Refining a nanobody against an EthD family reductase

A phenylalanine sits beside a proline in a loop of the target, an EthD family reductase from a Dehalococcoidia bacterium. Together they offer a hydrophobic patch to a nanobody, a single antibody domain. Nothing here was made or assayed, so every structure and outcome is a computed prediction.

Target sequence: MVDVPNRGGHRRGATMVKLISLVYRKRGVSDADFYGYWRDTHGPLVARTIPFAKRYVQNHPLQWTGFTYDADGIVEMWFDTEDHVRAYLEWRNTAGARDLKEDEDRFQDFRKTRRFVVREHQFETTGRPWNAGAGLPHGAG

Starting nanobody: DVQLQASGGGSVQAGGSLRLSCVASQNILRLLSMGWYRQVPGSQRERVALIFGDVTDYAGSVEGRFTISRDNAKNSIYLQMNNLKPEDSAVYYCRADNSDEYWGQGTQVTVSS

Co-folded model of the target and the binder:
Amino acid sequence: MVDVPNRGGHRRGATMVKLISLVYRKRGVSDADFYGYWRDTHGPLVARTIPFAKRYVQNHPLQWTGFTYDADGIVEMWFDTEDHVRAYLEWRNTAGARDLKEDEDRFQDFRKTRRFVVREHQFETTGRPWNAGAGLPHGAG
Amino acid sequence: DVQLQASGGGSVQAGGSLRLSCVASQNILRLLSMGWYRQVPGSQRERVALIFGDVTDYAGSVEGRFTISRDNAKNSIYLQMNNLKPEDSAVYYCRADNSDEYWGQGTQVTVSS
């Protein structure tokens, strides 16, 4: 077992598995209430409650002219293996997840949630810096 | 309906080891999410370790030092606690979950500096 503090490389976390969830606002919940509750109340509860996940991220859509979004948000969770994802999903059916599920029902429509279990493939982007000589060395994210 | 009985607590000096045991009254441990929690007076219980199927999870503060395991033949889970620190002093509880939750009685762990 190794700890994987990873910055864009293929360390032991390179075999990590990600669960992506498309989340949808519960009918009758305003944008301000949905995103405020999700960030300020639900997020901390998830972070202190869920087992097996190594990282949890909420993606809140930005309003962009010409973009049409099919979901109200995207959750990403990282796991060491597919078995950890499976265990997380099964754990959600136990009493251990009761508070989490009750909180989800306050602001999400879980019936609409769609999920992807994925493996990341990362590529470094490289190229000449815009305004060559003006800045710092190339950064990698 | 499921009864859990925890044991194995005690006093040790920092750097020492203890092994906690939790025995279930029924042979259903492999169907349950099982875990160890700890509580110091005045604080909420915190999850220290969880095992579900063959998959485990640990609080960051104990990872690498504590190991949860299950012996289905003995209807038991264990918590091996190595390199104990004074901060690990607490009452330790085992918990099992399916659609219901079950708690054992606590066992005291005291780590002196």
């Amino acid at each position: 077992m190794v700890d994987v503090p990873n910055r864009g490389g293929h360390r032991r976390g390179a075999t990590m598995v990600k669960l992506i969830s498309l989340v949808y606002r519960k009918r009758g919940v305003s944008d301000a209430d949905f995103y405020g509750y999700w960030r300020d109340t639900h997020g901390p509860l998830v972070a202190r409650t869920i087992p097996f996940a190594k990282r949890y991220v909420q993606n809140h859509p930005l309003q962009w002219t010409g973009f049409t979004y099919d979901a109200d948000g995207i959750v990403e969770m990282w796991f060491d293996t597919e078995d950890h994802v499976r265990a997380y999903l099964e754990w959600r059916n136990t009493a251990g997840a009761r508070d989490l599920k009750e909180d989800e029902d306050r602001f999400q429509d879980f019936r609409k949630t769609r999920r992807f279990v994925v493996r990341e493939h990362q590529f470094e982007t490289t190229g000449r810096p815009w305004n060559a000589g003006a800045g710092l060395p190339h950064g990698a994210g | 309906d499921v009864q859990l009985q925890a044991s194995g607590g005690g006093s040790v000096q920092a750097g020492g080891s203890l092994r906690l045991s939790c025995v279930a009254s029924q042979n259903i441990l492999r169907l349950l999410s099982m875990g160890w929690y700890r509580q110091v007076p005045g604080s909420q219980r915190e999850r220290v370790a969880l095992i579900f199927g063959d998959v485990t999870d640990y609080a960051g503060s104990v990872e690498g030092r504590f190991t949860i395991s299950r012996d289905n033949a003995k209807n038991s889970i264990y918590l091996q606690m190595n390199n104990l620190k004074p901060e690990d002093s607490a009452v330790y509880y085992c918990r099992a979950d399916n659609s219901d939750e079950y708690w054992g009685q606590g066992t005291q762990v005291t780590v002196s500096s």

Numbering runs sequentially along each chain, without an antibody scheme. At the start, the nanobody's CDR2 loop covers target P51 and F52 and the helical stretch from D83 to W91. CDR3 meets target A95 and R98, while framework residues reach target T49, I50 and K54. Each round makes substitutions in the parent, the best nanobody so far.

Round 1. Problem: What follows from G to R at position 53 and V to F at position 55, both in CDR2? Solution: The pair is predicted to be beneficial and becomes the parent. The glycine had no lasting contact, whereas R53 forms a salt bridge with target E90. F55 covers the same target residues as the valine: F52, D83, H84 and A87. Binder R95 also gains a hydrogen bond to the target A95 backbone. The new charge pair is a plausible cause, though neither substitution is tested alone.

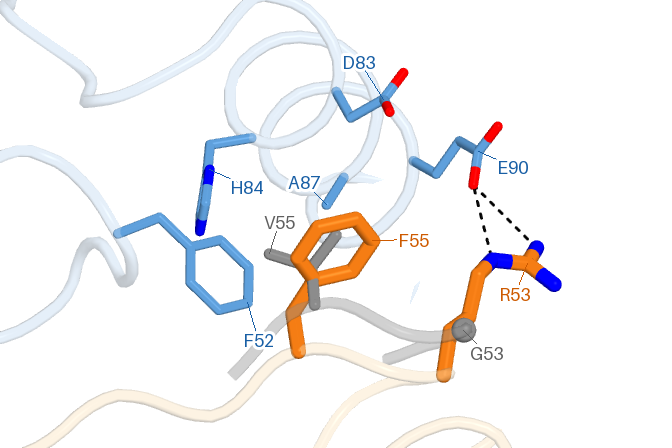
V to F at 55 and G to R at 53 near target F52, D83, H84, A87 and E90, with old side chains gray, new ones orange and target residues blue. The close-ups each come from a single predicted structure, whose polar contacts are dashed; the text goes by what most predictions agree on, which may be fewer bonds.

Round 2. Problem: How does D to I at position 97, in CDR3, fare? Solution: Predicted affinity decreases sharply, and the parent stays. Both side chains rest against target A95, and binder F52 picks up target T94. However, binder R95 and N98 lose their hydrogen bonds to the A95 backbone. The aspartate may help hold CDR3 in the shape those bonds require.

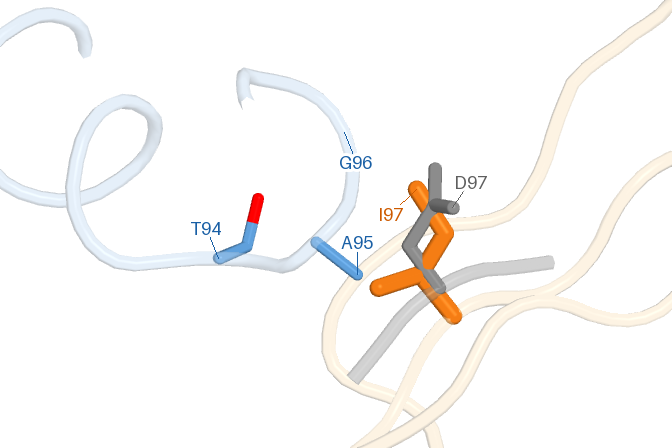
D to I at 97, beside target T94, A95 and G96.

Round 3. Problem: What about L to I at position 32 (CDR1), L to F at 50 and R to D at 53 (CDR2), and R to N at 95 (CDR3)? Solution: The variant ranks far lower and is dropped. It has no reliable modelled placement, so its contacts are unknown. In the parent, these positions meet target T94, P51, E90 and A95, respectively. An aspartate facing E90 could turn attraction into repulsion, but any of the four might contribute.

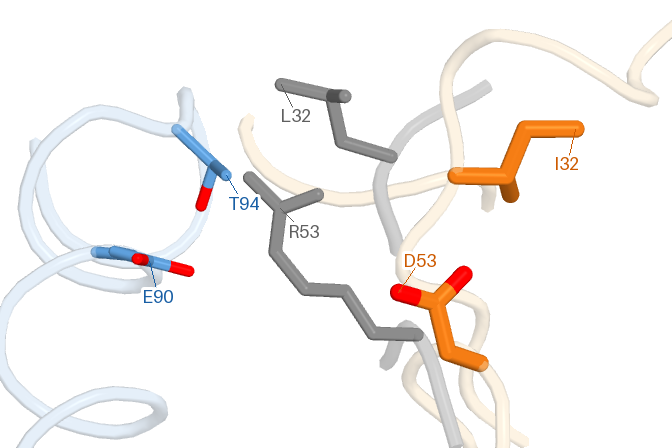
R to D at 53 and L to I at 32, overlaid on the parent's pose near target E90 and T94.

Round 4. Problem: What happens with L to I at position 50, F to I at 55, D to E at 97 and D to T at 100? Solution: The set is expected to hurt, so the parent stands. I50 adds target F52 to its P51 contact, I55 keeps the same neighbors, and position 100 still only grazes target A95. The longer E97 leaves A95 and hydrogen bonds to target W91, T94 and the G96 backbone, while binder E63 pairs with target K54. Yet binder D57 loses target P51, and binder R95 loses its bond to A95. New contacts apparently need not make up for disturbed ones.

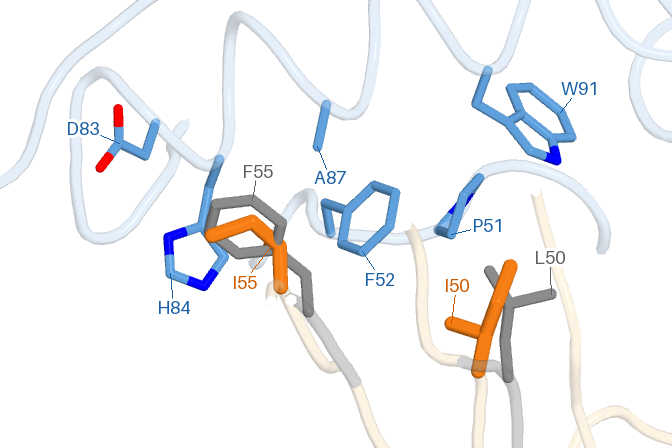
F to I at 55 and L to I at 50, with target P51, F52, D83, H84, A87 and W91.

Round 5. Problem: What does F to L at position 52, in CDR2, do alone? Solution: Predicted affinity increases, giving a new parent. The leucine keeps the ring's contacts with target A87, E90 and W91 but gives up target F52. That loss does not itself explain the gain; perhaps a smaller aliphatic side chain fits more comfortably against the helix.

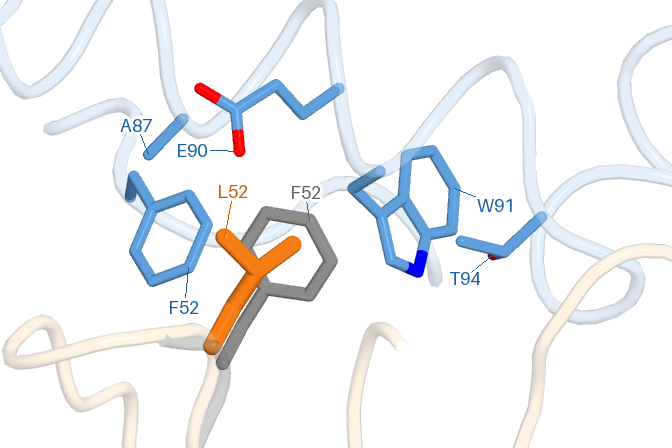
F to L at 52, among target F52, A87, E90, W91 and T94.

Round 6. Problem: Does N to S at position 98, in CDR3, matter? Solution: It is predicted to be neutral and is not kept. Both residues hydrogen bond to target A95 backbone to backbone, which probably explains why either small polar side chain serves.

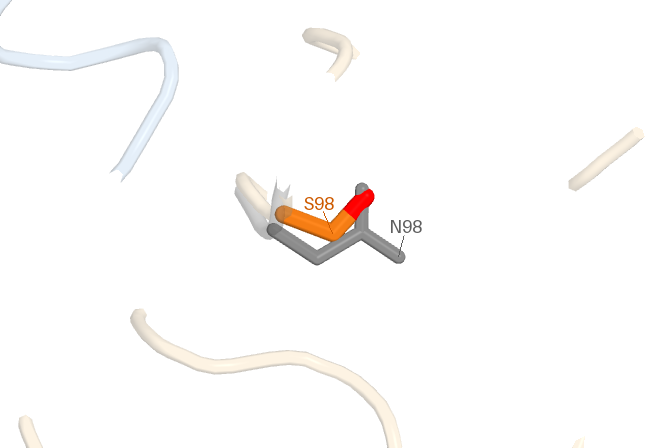
N to S at 98, with no target residue near enough to draw.

Round 7. Problem: How do F to V at position 55 and S to E at 99, in CDR3, compare with the parent? Solution: They rank about level with it, and it stays. Valine covers the same target patch as the ring. The serine only brushed target A95 and R98, whereas E99 bonds to R98 through its own backbone. Binder R47, R53 and E63 add contacts with target P51, E90 and K54, respectively, and binder D97 slips off A95. The ring at 55 looks dispensable.

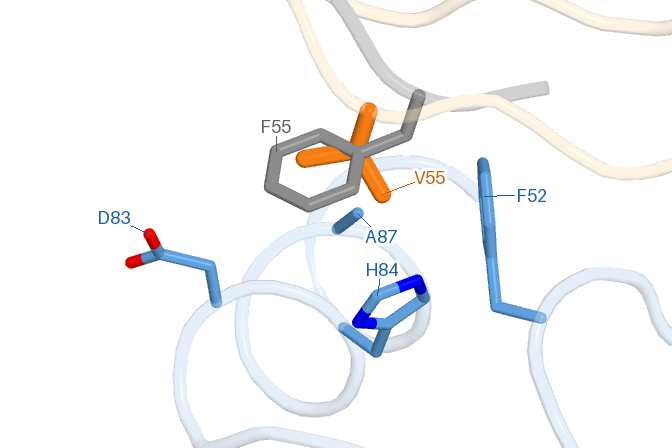
F to V at 55, facing target F52, D83, H84 and A87.

Round 8. Problem: What comes of S to N at position 33, in CDR1, with L to N at 50, F to Y at 55 and D to L at 57? Solution: The combination is predicted to be strongly deleterious and is discarded. No trustworthy pose emerges. In the parent, S33 skims target W91 and T94, and the other three all touch target F52. Adding polar groups to that hydrophobic cluster may be costly, as may removing the side chain that lets binder D57 bond to the F52 backbone.

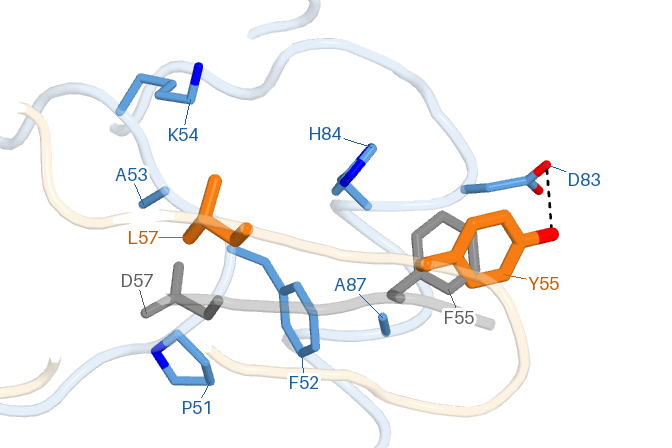
D to L at 57 and F to Y at 55, with target P51, F52, A53, K54, D83, H84 and A87.

Round 9. Problem: And F to V at position 55 with S to T at 99? Solution: Predicted affinity is essentially unchanged, as is the parent. V55 again keeps the ring's partners, and the T99 backbone bonds to target R98. Binder R47 gains target P51 while binder D97 loses target A95. Threonine and glutamate behave alike here, suggesting that a charge at 99 adds little.

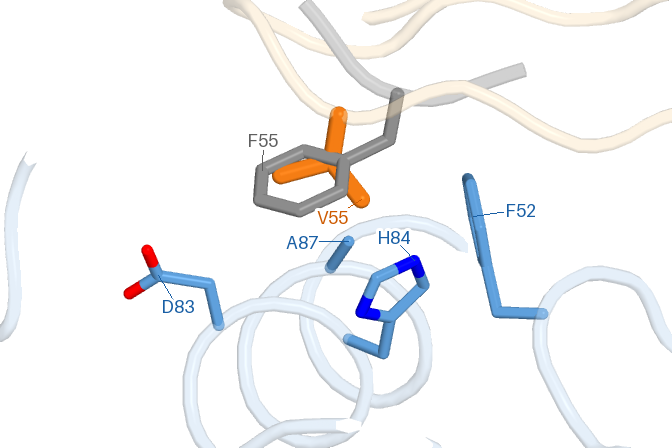
F to V at 55, against target F52, D83, H84 and A87.

Round 10. Problem: What is the effect of L to T at position 32, R to L at 53, D to Y at 57 and E to M at 101, in CDR3? Solution: The variant is far inferior by the score and is set aside. T32 loses target T94. L53 merely grazes target E90, and M101 trades the salt bridge with target R98 for contact with A95. Y57 still lies on target P51 and F52, but without the hydrogen bond, and binder D97 shifts from target A95 to G96. The lost charge pairing is a likely, though unisolated, cause.

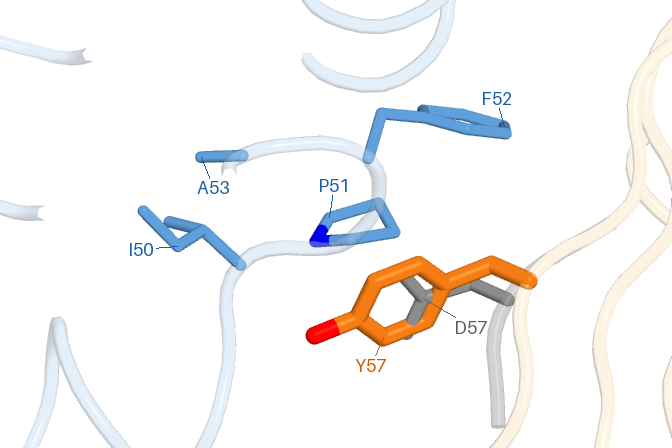
D to Y at 57, beside target I50, P51, F52 and A53.

Round 11. Problem: What results from R to K at position 53, D to T at 57, S to M at 99 and D to G at 100? Solution: They are expected to hurt badly, and the parent is retained. The complex is too uncertain to read. In the parent, positions 99 and 100 hardly meet the target, while R53 and D57 bond to target E90 and F52. Lysine keeps the charge but may not reproduce arginine's geometry, although the cause cannot be assigned.

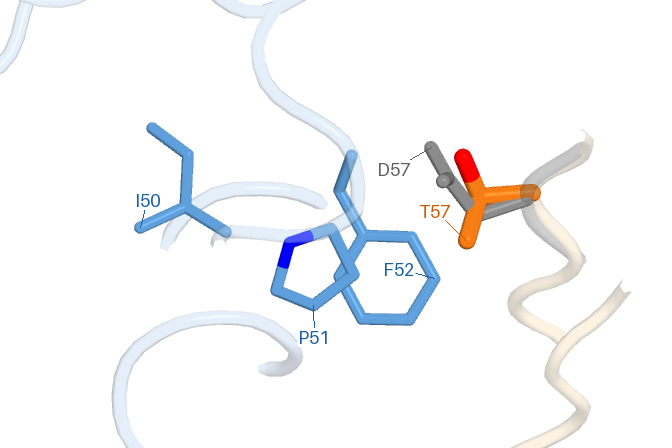
D to T at 57, overlaid on the parent's pose near target I50, P51 and F52.

Round 12. Problem: Where do L to Y at position 52 and E to W at 101 lead? Solution: Predicted affinity decreases, and neither is adopted. Y52 keeps the leucine's partners and adds target F52. W101 lies against target A95 and R98 but cannot keep the salt bridge. Binder D100 pairs with R98 instead, and binder D97 gains target G96. A ring at 52 may be unwelcome, as round 5 suggests, but the tryptophan could also be responsible.

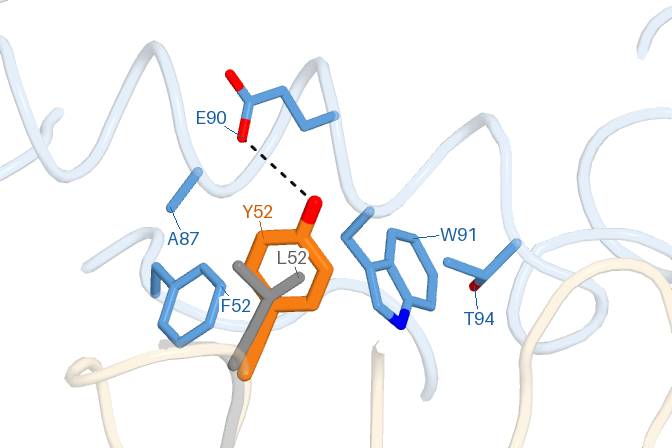
L to Y at 52, among target F52, A87, E90, W91 and T94.

Round 13. Problem: How about L to P at position 32, S to A at 33, L to V at 52 and F to V at 55? Solution: This variant ranks higher and becomes the parent. P32 keeps target T94 and adds E90, while A33, like the serine, just skims target W91 and T94. V52 holds target A87 and E90 and exchanges W91 for F52. V55 keeps the same partners. Compact side chains may seat better here, and proline may stiffen CDR1, but the credit belongs to the set.

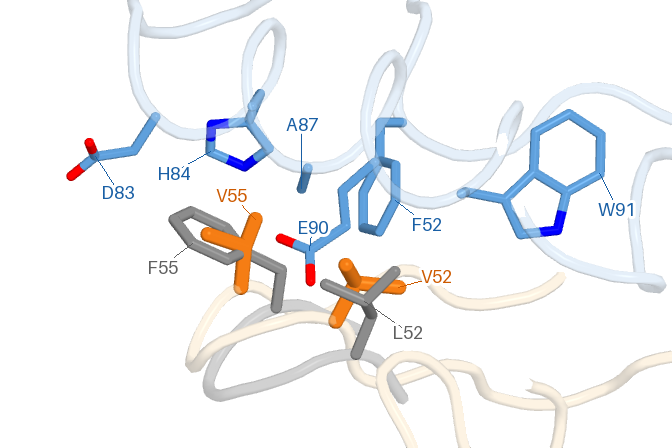
F to V at 55 and L to V at 52, with target F52, D83, H84, A87, E90 and W91.

Round 14. Problem: What do A to Y at position 33 and V to G at 55 bring? Solution: The pair is predicted to be severely deleterious and is rejected. The nanobody cannot be placed with confidence. Tyrosine might crowd target W91 and T94, and glycine has no side chain to cover target F52, D83, H84 and A87. Either could be responsible.

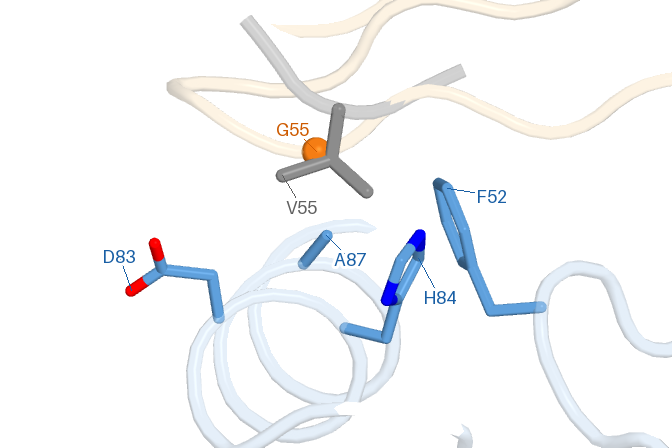
V to G at 55, facing target F52, D83, H84 and A87.

Round 15. Problem: What changes with D to H at position 57 alone? Solution: The substitution is predicted to be neutral, so the aspartate stays. Histidine preserves both the contact with target P51 and F52 and the hydrogen bond to the F52 backbone. That bond, absent with tyrosine in round 10, seems more relevant than negative charge.

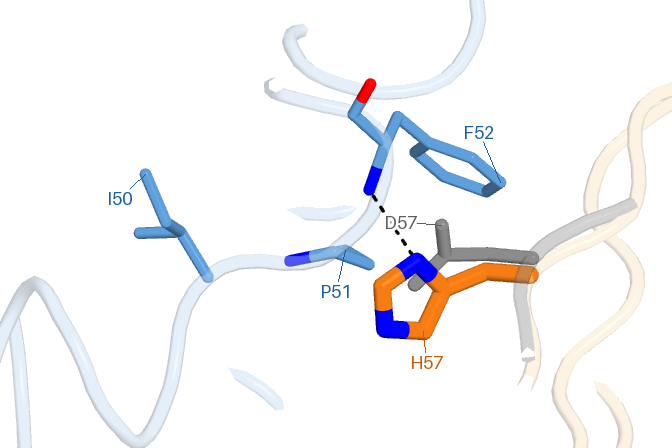
D to H at 57, beside target I50, P51 and F52.

Round 16. Problem: What follows from A to L at position 33, L to I at 50, R to D at 95 and S to N at 99? Solution: Predicted affinity decreases steeply, and the parent remains. L33 presses on target W91 and T94, and I50 keeps target P51 and F52. D95 loses the arginine's light touch on target A95 and G96. N99 only grazes A95, losing the serine's backbone bond to target R98. Binder P32 lifts off target E90 and T94, and binder N98 loses its bond to A95. Bulk at 33 or the charge reversal at 95 may displace these loops.

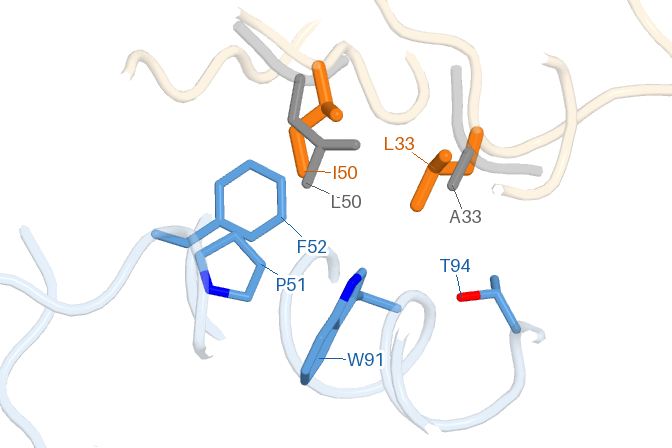
L to I at 50 and A to L at 33, with target P51, F52, W91 and T94.

The best design overall comes from round 13. It ranks far higher than the start and has a confidently modelled interface. Its net substitutions are L to P at 32, S to A at 33, F to V at 52 and G to R at 53.

Final nanobody: DVQLQASGGGSVQAGGSLRLSCVASQNILRLPAMGWYRQVPGSQRERVALIVRDVTDYAGSVEGRFTISRDNAKNSIYLQMNNLKPEDSAVYYCRADNSDEYWGQGTQVTVSS

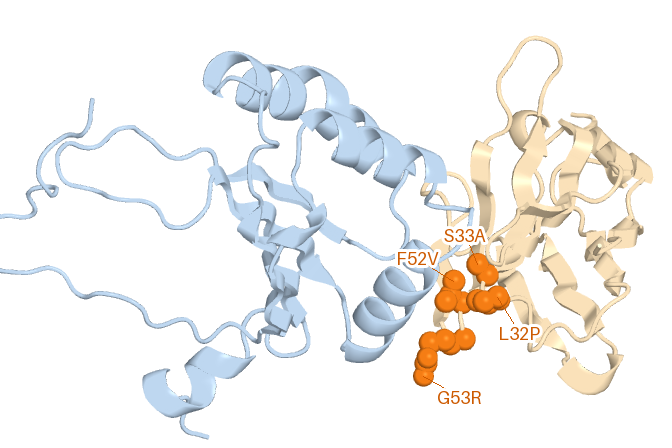
The whole final complex, with the target pale blue, the binder pale orange and side chains that differ from the start as orange spheres.

The predictions favor a compact hydrophobic center. Binder L50, V52 and V55 gather around target F52, with framework R47 touching target P51 and bonding to the T49 backbone. Position 52 does best with a small aliphatic residue, while 55 accepts valine or phenylalanine. Position 57 appears to need a side chain that can hydrogen bond to the target F52 backbone, as aspartate and histidine do.

Around that center, the predictions favor complementary charges: binder R53 for target E90 and binder E101 for target R98. They also favor proline at 32, a small residue at 33, and a CDR3 that retains D97 and the backbone bond from position 98 to target A95. The side chains at 98 and 99 have some latitude.

The clearest things to avoid are isoleucine at 97 and phenylalanine at 52, each tested alone. Bulk at 33, glycine at 55, and replacing R53, R95 or E101 also accompany lower predicted affinity, though only in combination with other substitutions.